# Mutations in a minibinder against a bacterial serine hydrolase family protein

A methionine on one of the target's helices offers a flexible, nonpolar side chain to the binder, in a site that also takes in neighbouring strands and loops. The target is a serine hydrolase family protein from candidate phyla bacteria, and the binder has 66 residues.

Target sequence: MKKVFIIHGFEGSPNGGWRPWLMGELEKQEIYTCALSMPTPENPVCGEWVDEISRHIERNTNNGIYLVGHSLGASAILRYLESAQAKPISGAVLVSGPSEKNDNRKIDSFLDKNFNFEKIKSNCKRFSIIHGDNDQNVPIDNAKFLSQKLNDELIIVENGGHLNGSDGWFKLPQCLEALNKIMK

Starting binder sequence: MAAFSRRLSPDRFDEFLRRNGARIEGPPRRVDDDLYIFPVRDRDDFLVTVFARRDDPDDFTFRSAF

A model of the two together, with the target as the first chain:
């Protein structure tokens, strides 16, 4: 059975933006999905988010596991995949993910060191990177960097902004399409 | 996989969760004409998604893969 876990971003929640829509679409395909509620989302600590991802993965190690992250949730997935806790997963979709330190100091613990892409790729062989070309929170160069380092596809959403609820994204067909490709 | 699949009224579902040390942790959200999702906190402090499909006006099939 395929299982999809969805990780929200900074100050986010499991029921924001396009996440409930994606869960409903995957349920129609008989794919189990769960949107995680990450600890202290207004004051996030990378180790705590990695631990929460890890406990969901460990509960489900006998199944094909896919992770979908929005914004800081995408960075958390990468930090999980490089961690000592990481288990091999079947694929990941990274939406609007920061890959370098920025001016939001509350998320420094996710971005204050380089990513270990060798370790990340040892635990996940399939990625899709999705990003709005005019994202003012996370410049598109962050996504171009991830696509280069992961050696996997970049899907650019014209005028997509940050691909969140406040930018009007309550559906994200590009994410569903990317997941379906990875799960084939 | 579904960890359970139960045909219940909403009140019976809440009772089922309480008996298992779980609780609904927020309002349901409609994701299709007859499909809802519930945020459920389980006994191990996992927040999980429970799907509820309406079968008729009074009965839902509640489903979770945990």
């Amino acid at each position: 059975m395929k299982k999809v876990f969805i990780i929200h971003g900074f100050e986010g929640s499991p029921n924001g933006g396009w996440r409930p829509w994606l869960m409903g679409e995957l349920e129609k395909q008989e794919i189990y999905t769960c949107a995680l509620s990450m600890p202290t989302p207004e004051n996030p600590v990378c180790g705590e988010w990695v631990d929460e991802i890890s406990r969901h993965i460990e509960r489900n190690t006998n199944n094909g596991i896919y992770l979908v992250g929005h914004s800081l949730g995408a960075s958390a997935i990468l930090r999980y995949l490089e961690s000592a806790q990481a288990k091999p997963i079947s694929g990941a979709v990274l939406v609007s993910g920061p890959s370098e330190k920025n001016d939001n100091r509350k998320i420094d613990s996710f971005l204050d060191k380089n990513f270990n892409f060798e370790k990340i790729k040892s635990n996940c062989k399939r990625f899709s990177i999705i990003h709005g070309d005019n994202d003012q929170n996370v410049p598109i160069d962050n996504a171009k960097f991830l696509s280069q380092k992961l050696n996997d596809e970049l899907i650019i959403v014209e005028n997509g902004g940050h691909l969140n609820g406040s930018d009007g994204w309550f559906k994200l067909p590009q994410c569903l399409e990317a997941l379906n490709k990875i799960m084939k | 996989m579904a960890a359970f699949s139960r045909r219940l009224s909403p009140d019976r579902f809440d009772e089922f969760l309480r008996r298992n040390g779980a609780r609904i942790e927020g309002p349901p959200r409609r994701v299709d004409d007859d499909l809802y999702i519930f945020p459920v906190r389980d006994r191990d402090d996992f927040l999980v998604t429970v799907f509820a499909r309406r079968d008729d006006p009074d009965d839902f099939t509640f489903r979770s893969a945990f």

Every structure and every effect on binding described here comes from computation, not experiment.

The starting binder presents a β-sheet to the target. Binder F51 lies against that methionine, target M23, and against E27 and T33, while binder F46 meets target R55, H56 and R59. Binder D32, D42 and R63 form salt bridges with target K28, R59 and E27, respectively. Each variant mutates the parent sequence, meaning the best binder so far, and is compared with it.

## 1. P57D and A65Y

The pair P57D and A65Y is predicted to strengthen the interaction with the target. Binder position 57, in a loop, has no lasting target contact with either residue. On strand 5, alanine 65 touches only target Y32, whereas the larger tyrosine also reaches target M1 and E30. Elsewhere, binder T49 gains a hydrogen bond to the backbone of target T33, while the salt bridges from binder D32 and R63 are lost. Neither mutation can be credited alone, and both enter the parent sequence.

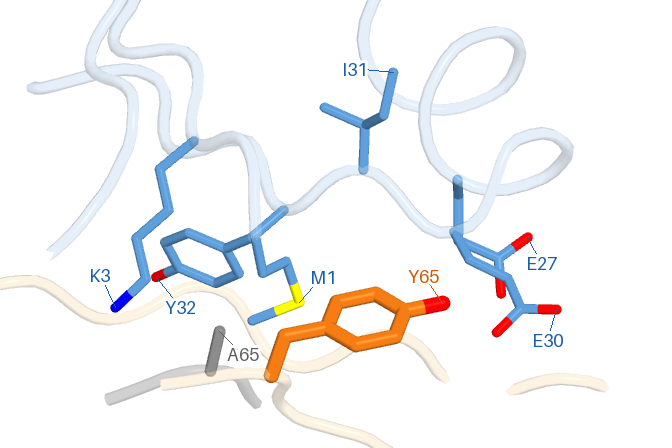
A65Y near target M1, E30 and Y32, with the old side chain in gray, the new one in orange and target residues in blue. Here and below, any dashes link polar atoms that lie close in one sampled model; the text counts only contacts that most of the models share.

## 2. D45W and F51K

Against the target, the D45W/F51K variant is predicted to perform far worse than the parent sequence. Both positions are on strand 4, where the backbone of D45 hydrogen-bonds to target R55 and F51 rests on target M23 and E27. The variant cannot be placed reliably, so its contacts are unknown. Putting a charge against methionine may be costly, but the bulky tryptophan could also be responsible. Both are dropped.

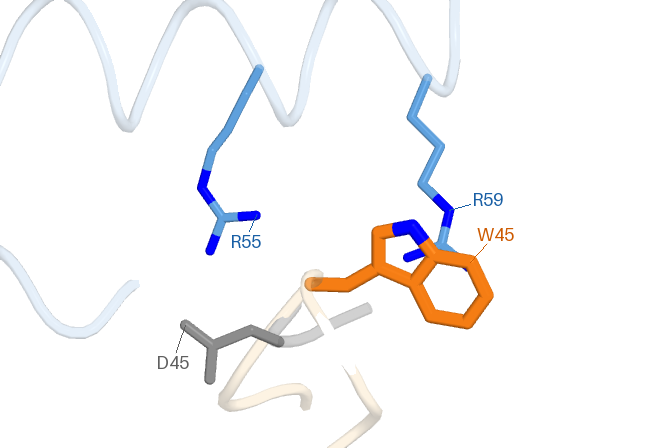
D45W beside target R55 and R59, with the variant laid onto the earlier design's pose.

## 3. R29K

Following R29K, the modelled complex is about as stable as before. On strand 2, lysine keeps arginine's contacts with target N15 and P20 but loses the hydrogen bond to the N15 backbone. That bond may contribute little, or its loss may be offset as binder R63 regains its salt bridge to target E27. The parent sequence keeps arginine.

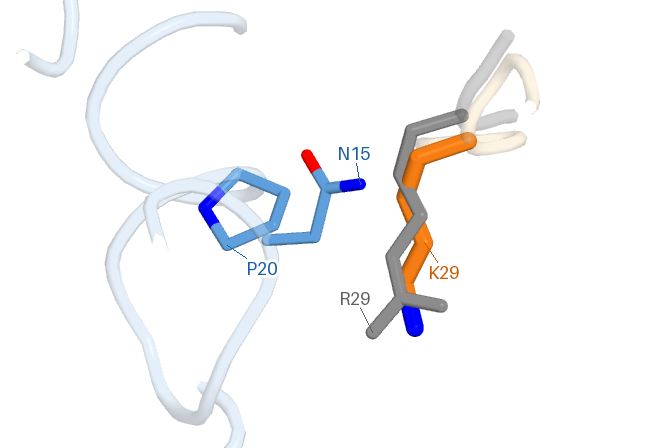
R29K next to target N15 and P20.

## 4. R63F and F66I

Two mutations are made on strand 5, R63F and F66I, and the predicted outcome is a large decline in binding. In the parent sequence, R63 only grazes target E30, and F66 lies against target Y32 and R59. No dependable binding mode emerges for the variant. It removes a positive charge near target glutamates and an aromatic ring near a tyrosine, and the two effects cannot be separated. Neither mutation is kept.

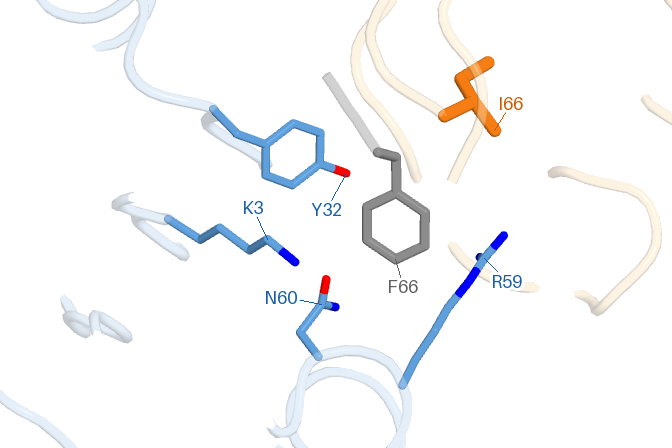
F66I with target K3, Y32, R59 and N60.

## 5. F46D and F51M

F46D with F51M is a large predicted loss for binding. Strand 4 gives up two rings, one against target R55, H56 and R59, the other against target M23 and E27, and the variant's position becomes uncertain. Aspartate might seem to suit the arginines, but it lacks the flat face that can lie along their side chains. Methionine, though nonpolar, is more flexible than phenylalanine. Either could explain the result, and the parent sequence stands.

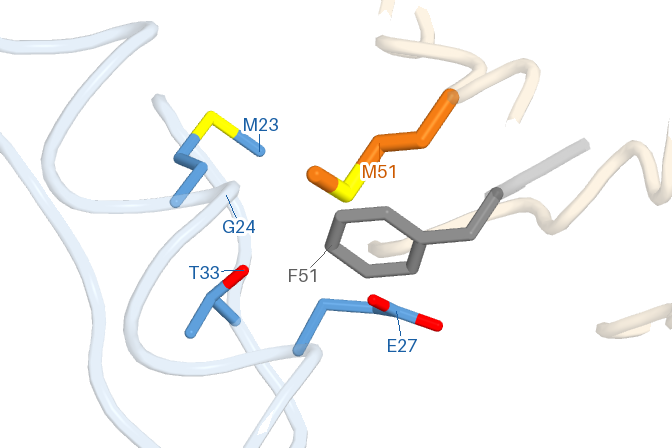
F51M among target M23, G24, E27 and T33.

## 6. T49F

T49F, on strand 4, strengthens the modelled interaction with the target. Threonine touches target M23 and Y32 and makes hydrogen bonds to Y32 and the T33 backbone. Phenylalanine gives up those bonds, keeps M23 and reaches target P14 and A35. Covering this nonpolar patch probably outweighs the lost polar contacts, including a salt bridge from binder R53 to target E27. The mutation joins the parent sequence.

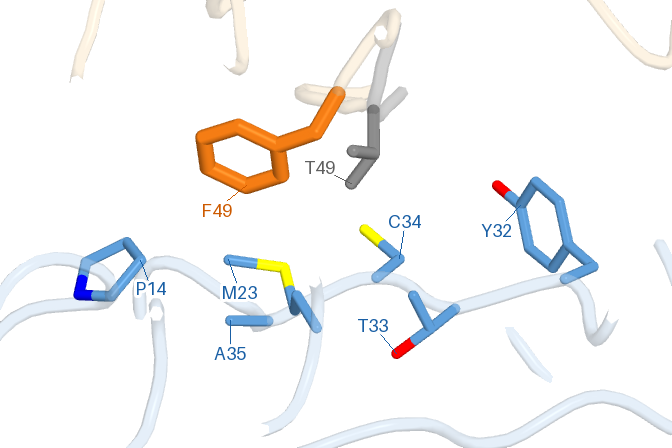
T49F with target P14, M23, Y32, T33, C34 and A35.

## 7. S64G

The S64G variant is predicted to perform better than the parent sequence. Neither serine nor glycine at this strand 5 position holds a target contact, although the binder's own M1 now touches target Y32. Glycine's backbone freedom may let the end of the strand settle differently, but the contacts do not establish a cause. S64G is carried forward.

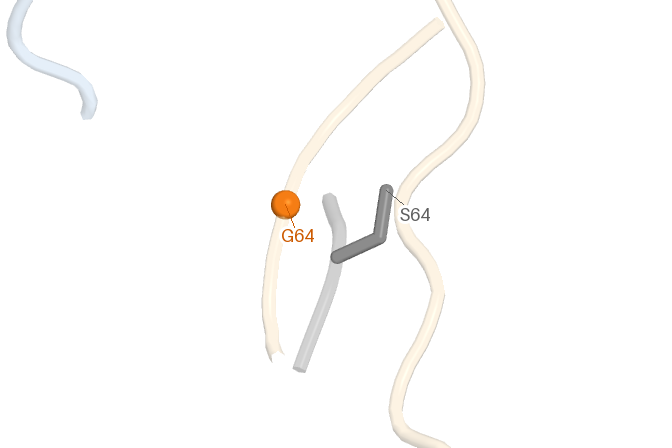
S64G, with no target residue near enough to be drawn.

## 8. D11R

Following D11R, the complex is predicted to be less stable. The mutation reverses a charge in helix 1 of the binder, where neither side chain engages the target, so the contacts offer no explanation. Aspartate is retained.

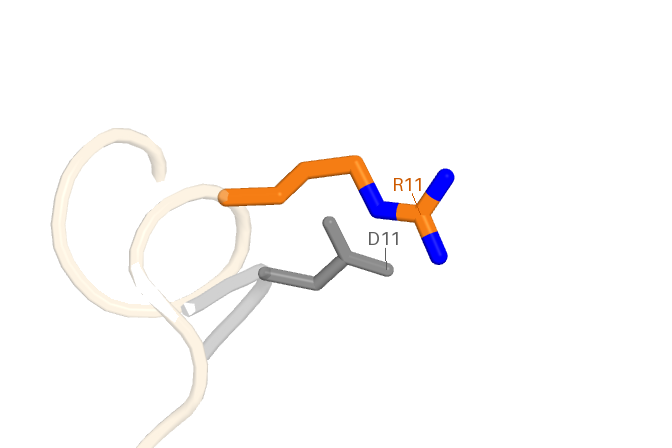
D11R, with no target residue within drawing range.

## 9. Y65W

The binder receives Y65W, and computed binding declines sharply. Tryptophan touches the same target residues as tyrosine, M1 and Y32. The bulkier ring may fit poorly at the end of strand 5, although the unchanged contacts do not show this. The variant is set aside.

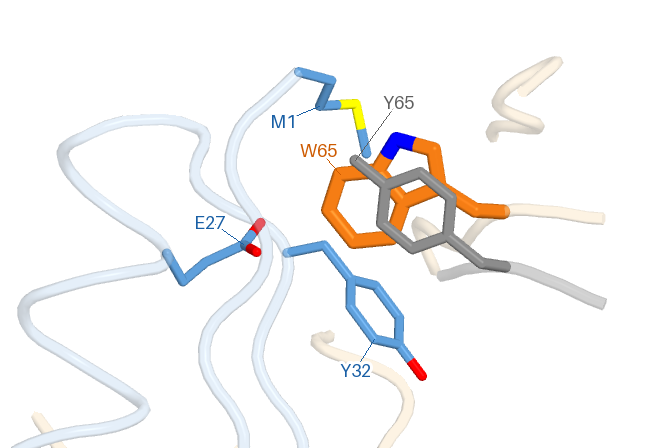
Y65W beside target M1, E27 and Y32.

## 10. G26A

G26A is predicted to be about neutral for binding. The added methyl group sits in a binder loop with no persistent target contact. Binder R29 gains a hydrogen bond to target N15, without evident benefit. The parent sequence keeps glycine.

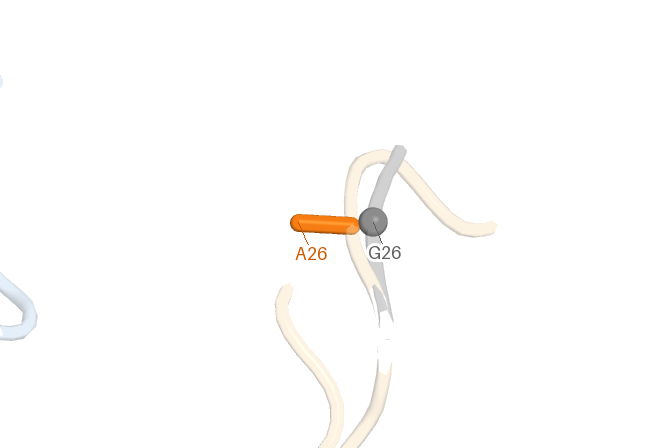
G26A, with no target residue close enough to appear.

## 11. M1W and F51L

Together, M1W and F51L are expected to weaken the interaction greatly. Beforehand, binder M1 touches target Y32, and binder F51 covers target M23, E27 and T33. The variant has no well-defined placement. Leucine is hydrophobic but may not cover the surface that a ring does. Every F51 replacement so far accompanies a large predicted loss, though always with a second mutation that could be the cause. Both mutations are discarded.

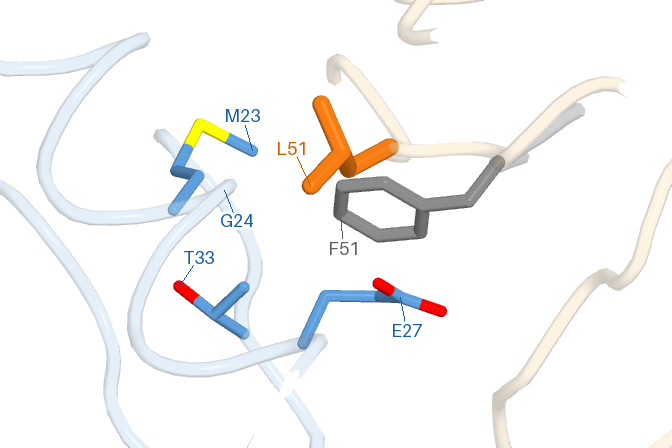
F51L among target M23, G24, E27 and T33.

## 12. D14E and G26A

The D14E/G26A variant is predicted to perform on par with the parent sequence. D14E lengthens an acidic side chain in helix 1, and G26A repeats the small loop mutation. Neither position engages the target before or after, which fits the result. Neither mutation is adopted.

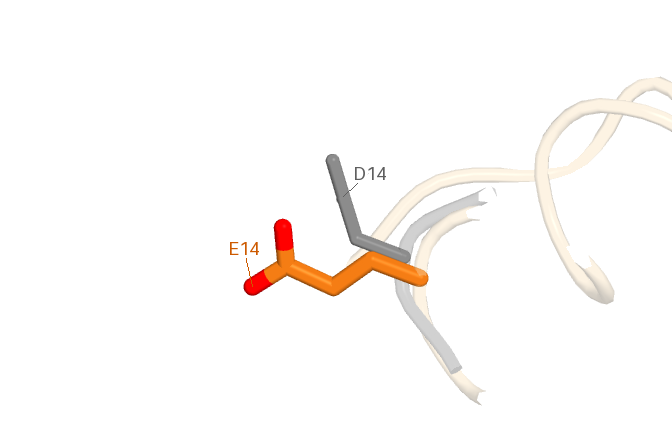
D14E, with no target residue near enough to be shown.

## 13. I37V and F66L

Following I37V and F66L, the modelled complex is about equally stable. On strand 3, isoleucine touches target P20 and M23, and the shorter valine loses both contacts, which suggests that they add little. F66 no longer has a regular target contact in the parent sequence, and leucine makes none. The parent sequence is unchanged.

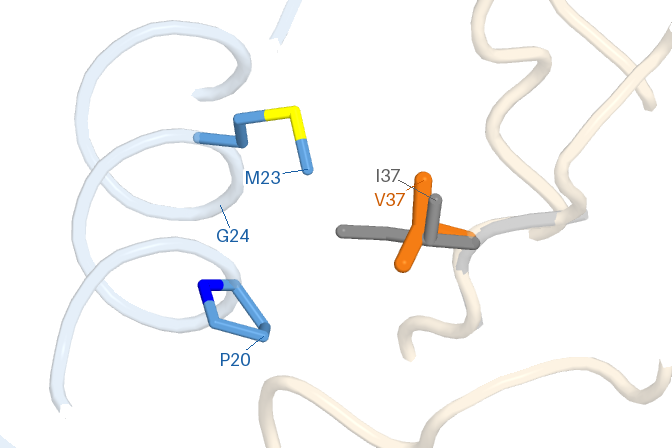
I37V near target P20, M23 and G24.

## 14. D14E and D59R

D14E is combined with D59R, and predicted binding is essentially unchanged. The helix 1 position and the loop position both stay clear of the target. Unlike D11R, this charge reversal appears to be tolerated. Neither mutation is carried forward.

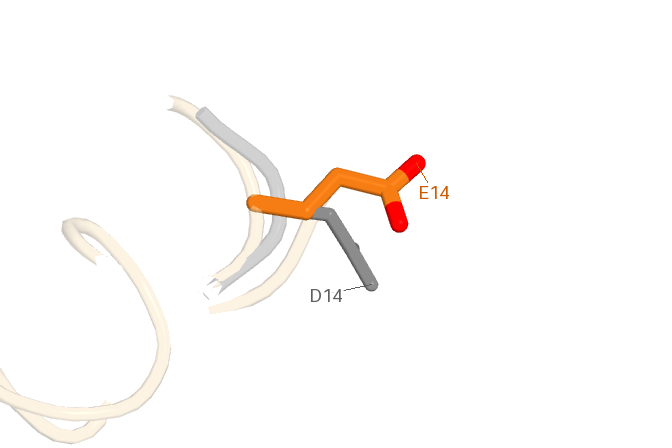
D14E, with no target residue in range of the close-up.

## 15. D59R and F66L

D59R with F66L is about neutral for computed binding. Neither the loop residue nor the last residue of strand 5 has a lasting target contact in either form, so there is little at the interface to disturb. The parent sequence stays as it is.

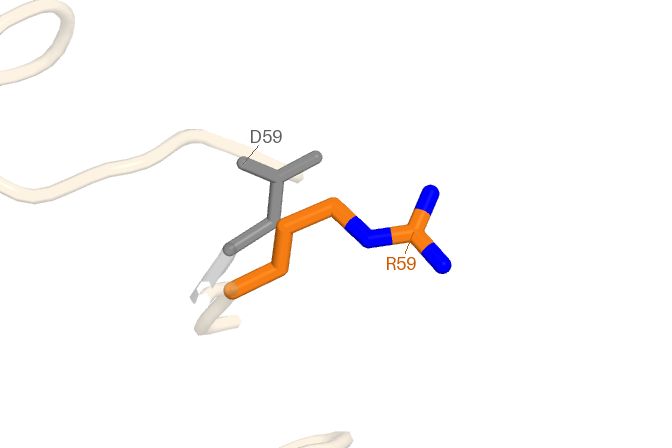
D59R, with no target residue close enough to be drawn.

## 16. Y65A and F66L

Y65A and F66L together are predicted to strengthen the interaction. Restoring alanine at position 65 keeps the contact with target Y32 and gives up target M1, while position 66 remains out of contact. F66L has appeared in two neutral variants, which points toward Y65A, although neither is tested alone. Given the tryptophan result, a small residue may now fit best here. The earlier gain with tyrosine came alongside P57D and preceded T49F and S64G. Both mutations enter the parent sequence.

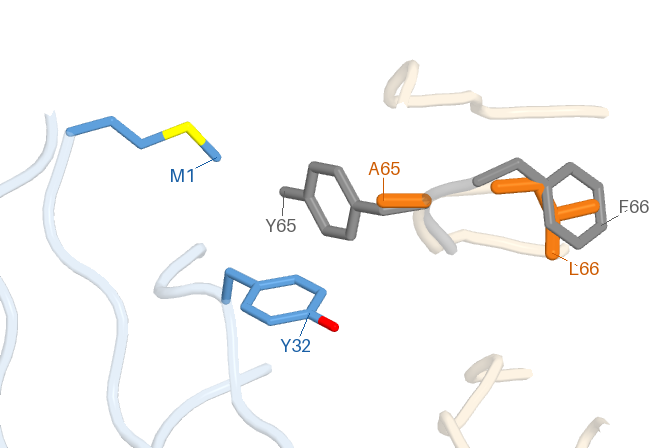
Y65A and F66L near target M1 and Y32.

## 17. F49G

The F49G variant is predicted to perform far worse than the parent sequence. Phenylalanine covers target P14, M23, C34 and A35, and with glycine the binder cannot be positioned with confidence. Removing the side chain probably leaves this patch uncovered and may also loosen strand 4, consistent with the predicted gain from T49F. Phenylalanine stays.

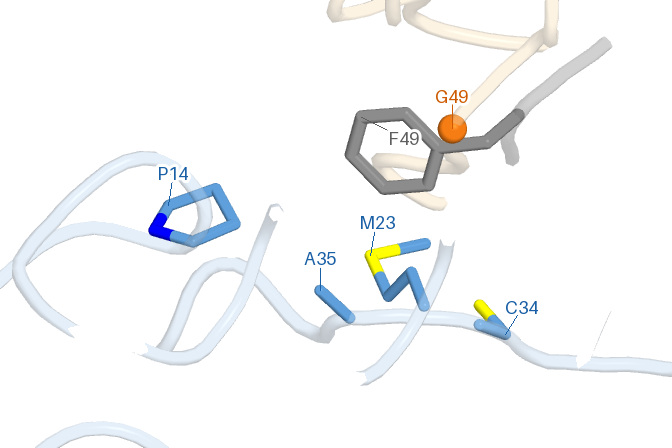
F49G with target P14, M23, C34 and A35.

## 18. D42N

Following D42N, the complex is predicted to be much less stable. Aspartate on strand 3 forms a salt bridge with target R59, and the asparagine variant has no reliable binding mode. Asparagine is nearly the same size but uncharged, so the negative charge is probably what matters. Aspartate is kept.

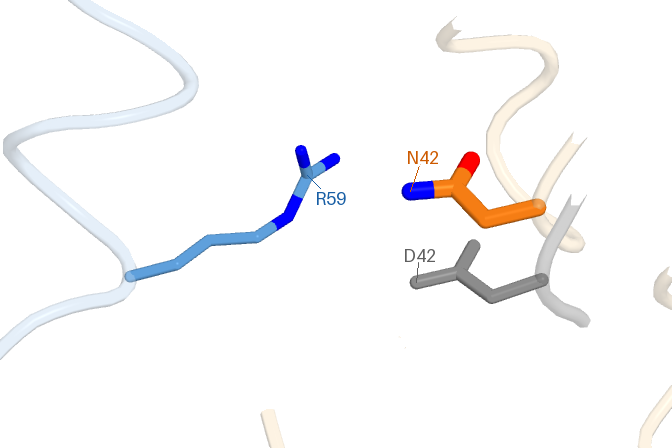
D42N beside target R59.

## What the predictions favor

The best design is variant 16, which differs from the start by T49F, P57D, S64G and F66L. Its predicted binding is far better than the starting binder's, and its interface is modelled with confidence.

Final binder sequence: MAAFSRRLSPDRFDEFLRRNGARIEGPPRRVDDDLYIFPVRDRDDFLVFVFARRDDDDDFTFRGAL

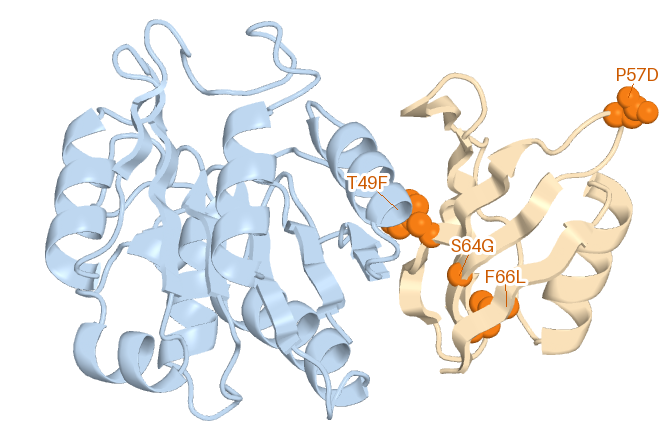
The final complex, with the target in pale blue, the binder in pale orange and side chains that differ from the start as orange spheres.

The predictions most clearly favor a large nonpolar ring at binder position 49, over target P14, M23, C34 and A35, and a negative charge at position 42, facing target R59. They also favor keeping binder F51 against target M23, E27 and T33, and binder F46 against target R55, H56 and R59, although that evidence comes only from paired mutations.

On strand 5, they favor glycine at 64 and, in the final context, alanine at 65 beside target Y32, with R63 available to pair with target E27. Lysine at 29 and valine at 37 appear to be tolerated near target P20. The models argue against removing the strand 4 rings, neutralizing D42, placing tryptophan at 65 or introducing arginine at 11, even though that last position makes no steady contact with the target.